# Fitting a Nanobody to an Anti-Sigma Factor Antagonist

An aspartate on a helix of the anti-sigma factor antagonist, beside a lysine and just ahead of a partly hydrophobic loop, marked the site approached by this nanobody. All structures and outcomes described here came from model predictions rather than from experiments.

Target sequence: MDLAISTTERKGGTVVTVGGEIDVYTAPLLRDALDQQITAGRVRLVVDLDAVDFLDSTGLGVLVGRLKLVRNQSGTLAIVCTKERILKVFRITGLDKVFTILDSVDEAVTVATEA

Starting nanobody: QVQLVESGGGLVQAGGSLRLSCAASGRNPIISLMGWYRQAPGKQRELVAAISIVGKTKYGDFVKGRFTISRGNAKNTVYLQMNSLSVEDTAVYYCAARQGMTLFSDWGRPDFYQYWGQGTQVTVSS

A model of the two together, with the target as the first chain:
């Protein structure tokens, strides 16, 4: 399996935990999982990428699109990531200044629910 | 754009205390990291303290428990309580801020921060 996604609720935020590789083939799975939460009215999102081994521009596009969607509904999308290889993708694209990226799920839930 | 305005600097005797404040204003929604750097004449700008939106902190090694950073997120204001000041603390103190990523390992790098105040002078006399 190239991508694993699980979802839990935590202190009023929705934590979407992602593992594996996010690329052109798997990015739709991430999009659909996030859209399922947004359509259900859950717009205080945390996307935990700490188990992700690869992230390309297609995956970044999914994240940017979902950030815009939740912001349009006065929601928040925060990211958990400590892997330098993945963080470099955010830095190279300038998206490290767009997304709130934190070291832990607890920190990210705080940002997502206190916005 | 975010604008940062420092206050609270001045002249103080060694052993004394000062409290610095920095207020962020502008239209931008979330400032994920705020902090203080200082620069003494002839030296490089160095991290004094930084605090994230969730309250996580990092201090420069030279602080050694003498300074405390705190943050009022509703006001986009950061404070630096400076105790037990010595002449070696004399410097211009700059407020710095960043949106987005708060990876802890980057907090000590001046080029990680997007916005800078104009600085406030702290002078410690013996």
């Amino acid at each position: 399996m190239d991508l694993a996604i699980s979802t839990t609720e935590r202190k009023g935020g929705t934590v979407v935990t992602v593992g594996g590789e996010i690329d052109v083939y798997t990015a739709p799975l991430l999009r659909d999982a996030l859209d399922q939460q947004i359509t259900a009215g859950r717009v205080r999102l945390v996307v935990d990428l700490d188990a992700v081994d690869f992230l390309d521009s297609t995956g970044l596009g999914v994240l940017v699109g979902r950030l815009k969607l939740v912001r349009n509904q006065s929601g928040t999308l925060a990211i958990v990531c400590t892997k330098e290889r993945i963080l470099k993708v955010f830095r190279i694209t300038g998206l490290d200044k767009v997304f709130t990226i934190l070291d832990s799920v607890d920190e990210a839930v705080t940002v997502a629910t206190e916005a | 754009q975010v604008q940062l305005v420092e206050s609270g600097g001045g002249l103080v005797q060694a052993g004394g205390s000062l409290r610095l404040s920095c207020a962020a204003s502008g239209r931008n929604p979330i400032i994920s990291l705020m902090g203080w750097y200082r620069q003494a004449p002839g030296k490089q700008r160095e991290l004094v303290a930084a605090i994230s939106i969730v309250g996580k902190t990092k201090y420069g090694d030279f602080v050694k428990g003498r300074f405390t950073i705190s943050r009022g997120n509703a006001k986009n204001t950061v404070y630096l309580q400076m105790n037990s000041l010595s002449v070696e603390d004399t410097a211009v103190y700059y407020c710095a801020a960043r949106q987005g990523m708060t990876l802890f390992s980057d907090w000590g790098r001046p080029d990680f921060y997007q916005y800078w105040g104009q600085g406030t002078q702290v002078t410690v006399s013996s």

Numbering runs sequentially along each chain and follows no antibody scheme. The aspartate, target D96, initially met R98 and M101 of the binder's CDR3 loop. Each design mutated the incumbent, the best nanobody so far, and was compared with it.

## Design 1: I53→F, R98→F, T102→V

Combining I53→F in CDR2 with R98→F and T102→V in CDR3 sharply decreased predicted affinity. Binder I53 had grazed target V111, R98 had formed a salt bridge with target D96, and T102 had hydrogen-bonded to target I101. The model could not place the variant reliably. Losing the salt bridge was a plausible cause, but no mutation was isolated. The starting nanobody remained the incumbent.

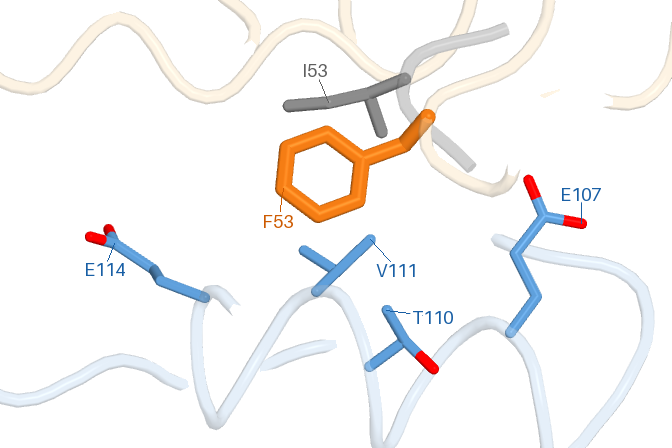
I53→F near target E107, T110, V111 and E114, with the old side chain gray, the new one orange and target residues blue. These views use one predicted model apiece and draw its polar contacts as dashes; the description keeps to bonds found in a majority of the models.

## Design 2: I53→L

I53→L left predicted affinity essentially unchanged. Leucine packed against target V111, which isoleucine had only brushed, but binder R98 lost its hydrogen bond to the target's D96 backbone. The effects may have cancelled, and the mutation was not kept.

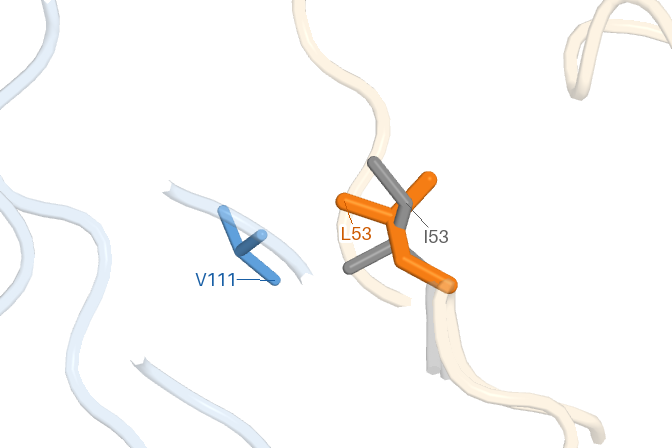
I53→L beside target V111.

## Design 3: Q99→T

Q99→T in CDR3 produced a large predicted gain. Glutamine had made only glancing contact with target D96 and K97, whereas threonine hydrogen-bonded to the K97 backbone. Its hydroxyl, held close to the main chain, probably suited this short gap better than a long, flexible amide. This design became the incumbent.

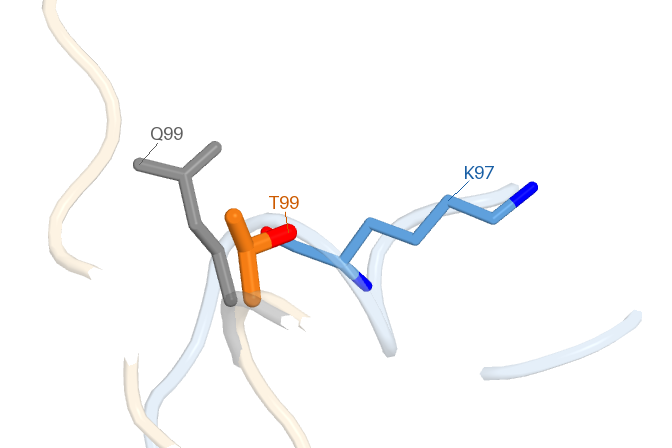
Q99→T beside target K97.

## Design 4: I30→R

With I30→R in CDR1, predicted affinity increased. Isoleucine had no persistent target contact, while arginine lay against target R71. Two nearby positive charges would ordinarily repel, but arginines can stack their flat guanidinium groups, so packing may have outweighed repulsion. The mutation was carried forward.

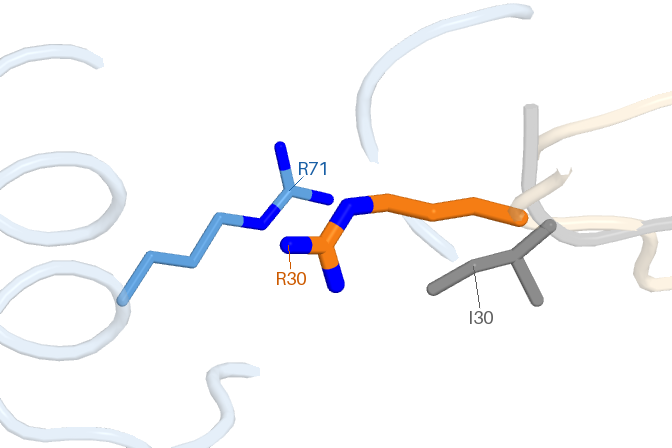
I30→R beside target R71.

## Design 5: T102→I

The T102→I design scored above the incumbent and replaced it. Isoleucine preserved the main-chain hydrogen bonding to target I101 and traded threonine's side-chain bond for packing on target T100 and L102. Elsewhere, binder F104 lost its backbone hydrogen bond to target D103. The added nonpolar contact apparently more than repaid these losses.

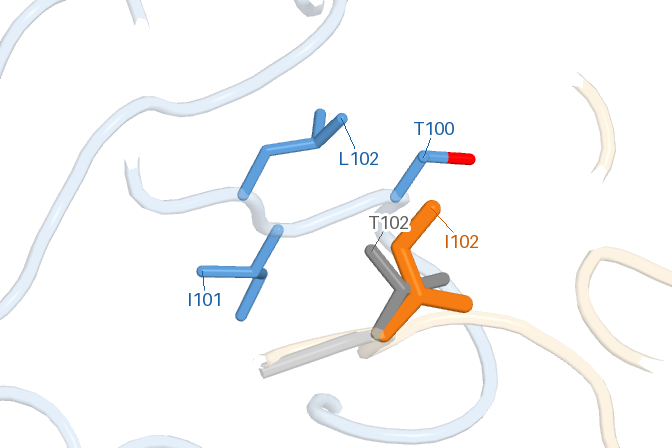
T102→I alongside target T100, I101 and L102.

## Design 6: R30→I, M101→F, L103→R

Together, R30→I, M101→F and L103→R made the nanobody far less likely to bind, by the model. Binder R30 had rested on target R71, and L103 on target L87, L102 and D103. Binder M101 had nestled among target R91, D96 and I101, its backbone bonding to those of D96 and F99.

No dependable arrangement emerged for the variant. A rigid ring or a new charge might have disrupted CDR3 packing, and an earlier gain was also undone, so the blame could not be divided. All three mutations were discarded.

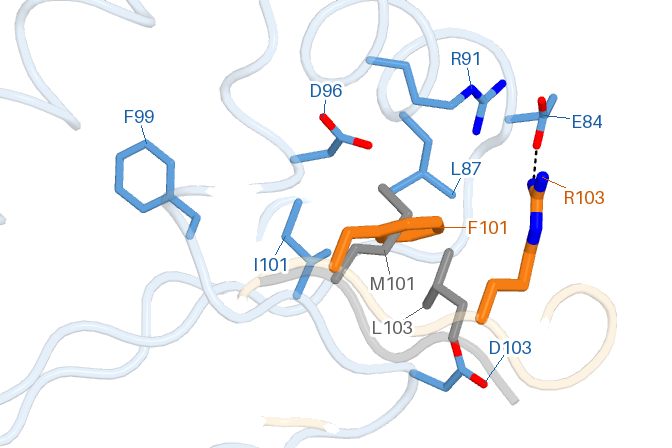
M101→F and L103→R among target residues including L87, R91, D96 and I101.

## Design 7: T99→V

T99→V caused a large predicted loss. Valine packed on target K97 but could not reproduce threonine's hydrogen bond to its backbone. Packing also disappeared between binder R30 and target R71, and between binder I102 and target T100. Because valine and threonine are nearly the same shape, the result pointed to the hydroxyl as the useful feature. Threonine stayed.

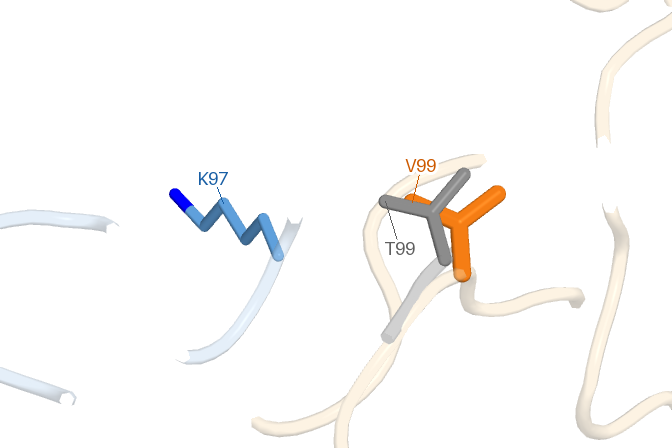
T99→V beside target K97.

## Design 8: L103→R

On its own, L103→R decreased predicted affinity. Arginine still touched target L87 and formed a salt bridge with target E84, but it gave up leucine's packing on target L102 and D103 and approached the positive target R91. Binder F104 regained its backbone hydrogen bond, while binder I102 came away from target T100. Repulsion and lost packing probably cost more than the new bonds returned, and the incumbent stood.

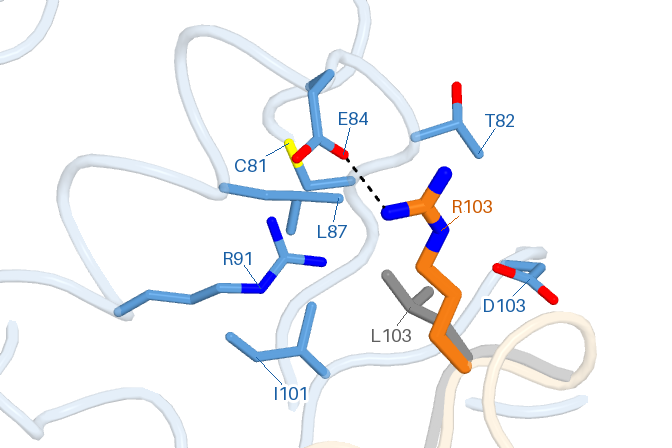
L103→R among target residues including E84, L87 and R91.

## Design 9: R98→Q

After R98→Q, predicted affinity fell steeply. Arginine had held target D96 through both a salt bridge and a hydrogen bond to its backbone. With neutral, shorter glutamine, the model found no convincing complex, suggesting that this charge pair anchored the loop. Arginine was retained.

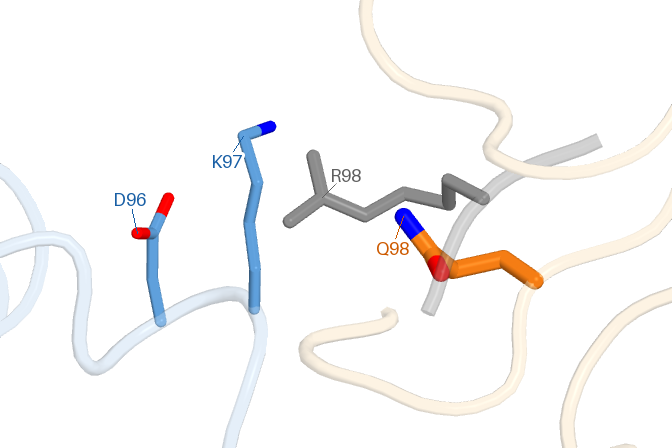
R98→Q near target D96 and K97.

## Design 10: G100→M

The G100→M design scored far below the incumbent and was set aside. This CDR3 glycine had skimmed the target from D96 through I101, and replacing it left the nanobody's placement uncertain. The binder backbone probably ran too close to the target to admit a side chain.

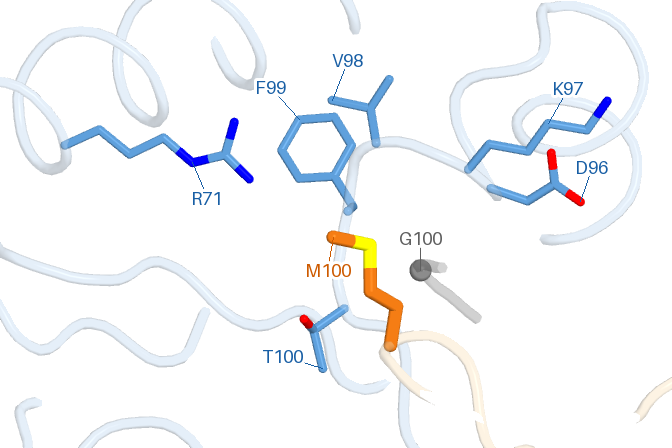
G100→M near target R71 and the stretch from D96 to T100.

## Design 11: V54→I, I102→V, L103→I

The combination of V54→I, I102→V and L103→I yielded a predicted gain. In CDR2, I54 added target V111 to valine's contacts with E107 and T110. Binder V102 no longer packed on target T100 but kept its backbone pairing with I101 and its contact with L102. Binder I103 added target I101 to leucine's partners.

Binder F104 also recovered its backbone bond to target D103, although binder R109 now lay near the like-charged target R91. A closer hydrophobic fit was a reasonable explanation, with no single mutation able to claim it. All three entered the incumbent.

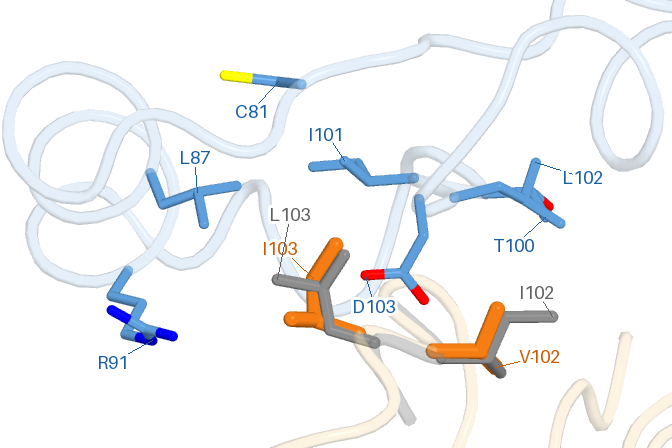
L103→I and I102→V with target residues including L87, I101, L102 and D103.

## Design 12: G100→I

G100→I greatly decreased predicted affinity. Glycine's light contact along target D96 to I101 gave way to a complex the model could not resolve. Both a flexible and a branched replacement had now fared badly, implying a lack of room or a backbone conformation suited to glycine. The incumbent was unchanged.

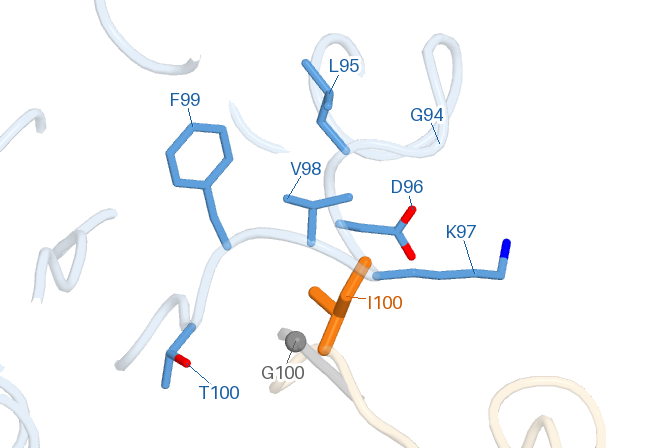
G100→I laid onto the earlier design's pose, beside target G94 through T100.

## Design 13: I54→R

I54→R made binding much less likely, by the model, and was dropped. Isoleucine had packed against target E107, T110 and V111. Arginine might in principle have paired with the glutamate, but no trustworthy structure resulted. This helical patch seemed to prefer a compact nonpolar partner.

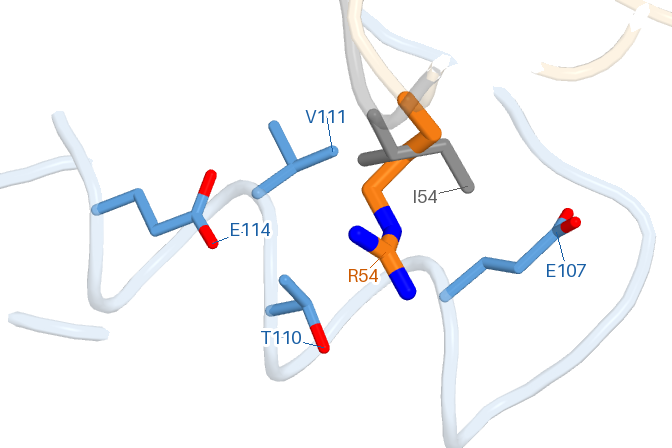
I54→R near target E107, T110, V111 and E114.

## Design 14: I103→W

I103→W brought a heavy predicted loss. Isoleucine had fitted among target L87, I101, L102 and D103, whereas the tryptophan variant had no well-defined position on the target. The indole ring was probably too bulky for that space, and isoleucine remained.

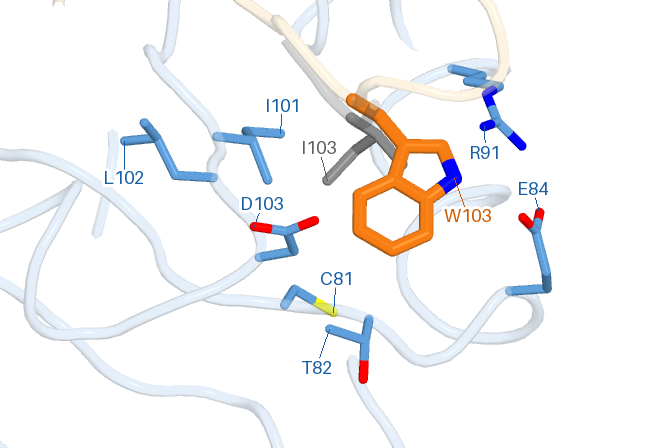
I103→W among target residues including R91, I101, L102 and D103.

## Design 15: F104→L

With F104→L in CDR3, the design scored far below the incumbent. Phenylalanine's backbone had hydrogen-bonded to target D103, while leucine made no lasting target contact. The contacts did not fully explain this, since leucine has the same backbone groups. The ring, which was kept, may have supported the loop's shape.

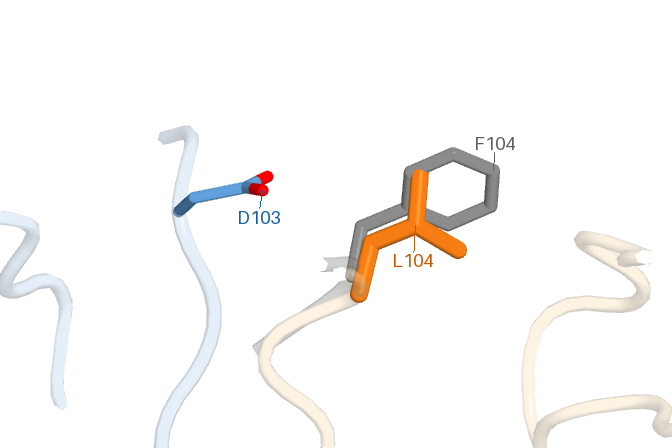
F104→L beside target D103.

## Design 16: I53→L

Repeated in this later background, I53→L made no appreciable difference to predicted affinity. Isoleucine by now packed on target V111, and leucine reached both V111 and T100. The extra contact brought no evident benefit, so the incumbent stood.

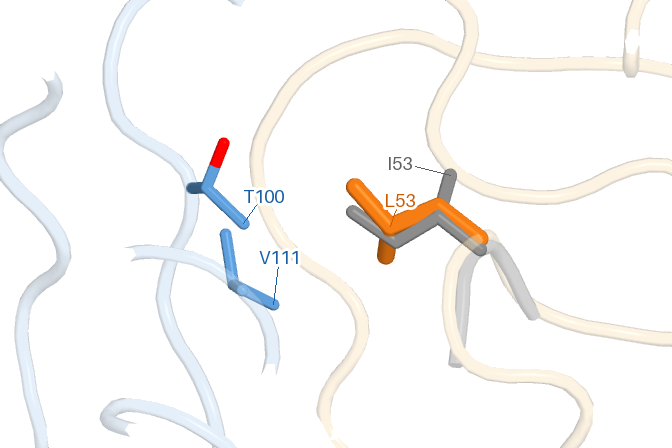
I53→L beside target T100 and V111.

## What the target wants from a binder

Design 11 was the best overall and scored far above the start, with a confidently predicted interface. It carried I30→R, V54→I, Q99→T, T102→V and L103→I.

Final nanobody: QVQLVESGGGLVQAGGSLRLSCAASGRNPRISLMGWYRQAPGKQRELVAAISIIGKTKYGDFVKGRFTISRGNAKNTVYLQMNSLSVEDTAVYYCAARTGMVIFSDWGRPDFYQYWGQGTQVTVSS

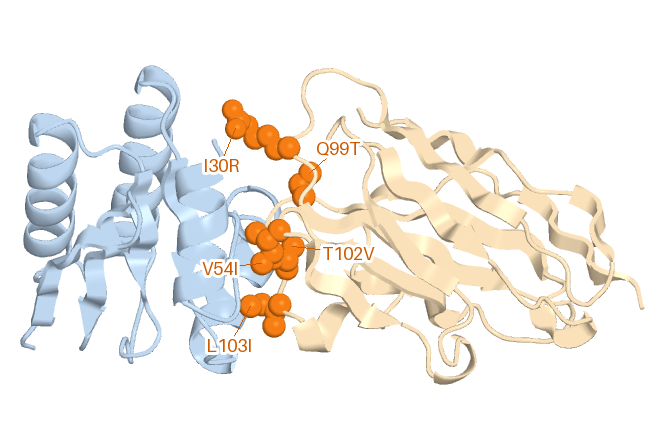
The final complex, with the target pale blue, the binder pale orange and side chains that differ from the start as orange spheres.

The predictions favored a CDR3 that followed the target from D96 to D103, hydrogen-bonding to its backbone. On the binder, that meant arginine at 98 for target D96, threonine's hydroxyl at 99 for the target K97 backbone, and glycine at 100. A nonpolar run followed: M101, isoleucine or valine at 102, leucine or isoleucine at 103, and aromatic F104.

Around this core, the model preferred arginine at binder position 30, against target R71, and branched aliphatic residues at 53 and 54, against the helix bearing target V111. Salt bridges also joined binder K56 to target E107 and binder D106 to target R91, though neither was tested.

The predictions argued against removing the charge at binder position 98, the hydroxyl at 99 or the ring at 104. They also disfavored bulk at 100, tryptophan at 103, and arginine at 54 or 103, even with an acidic target residue nearby.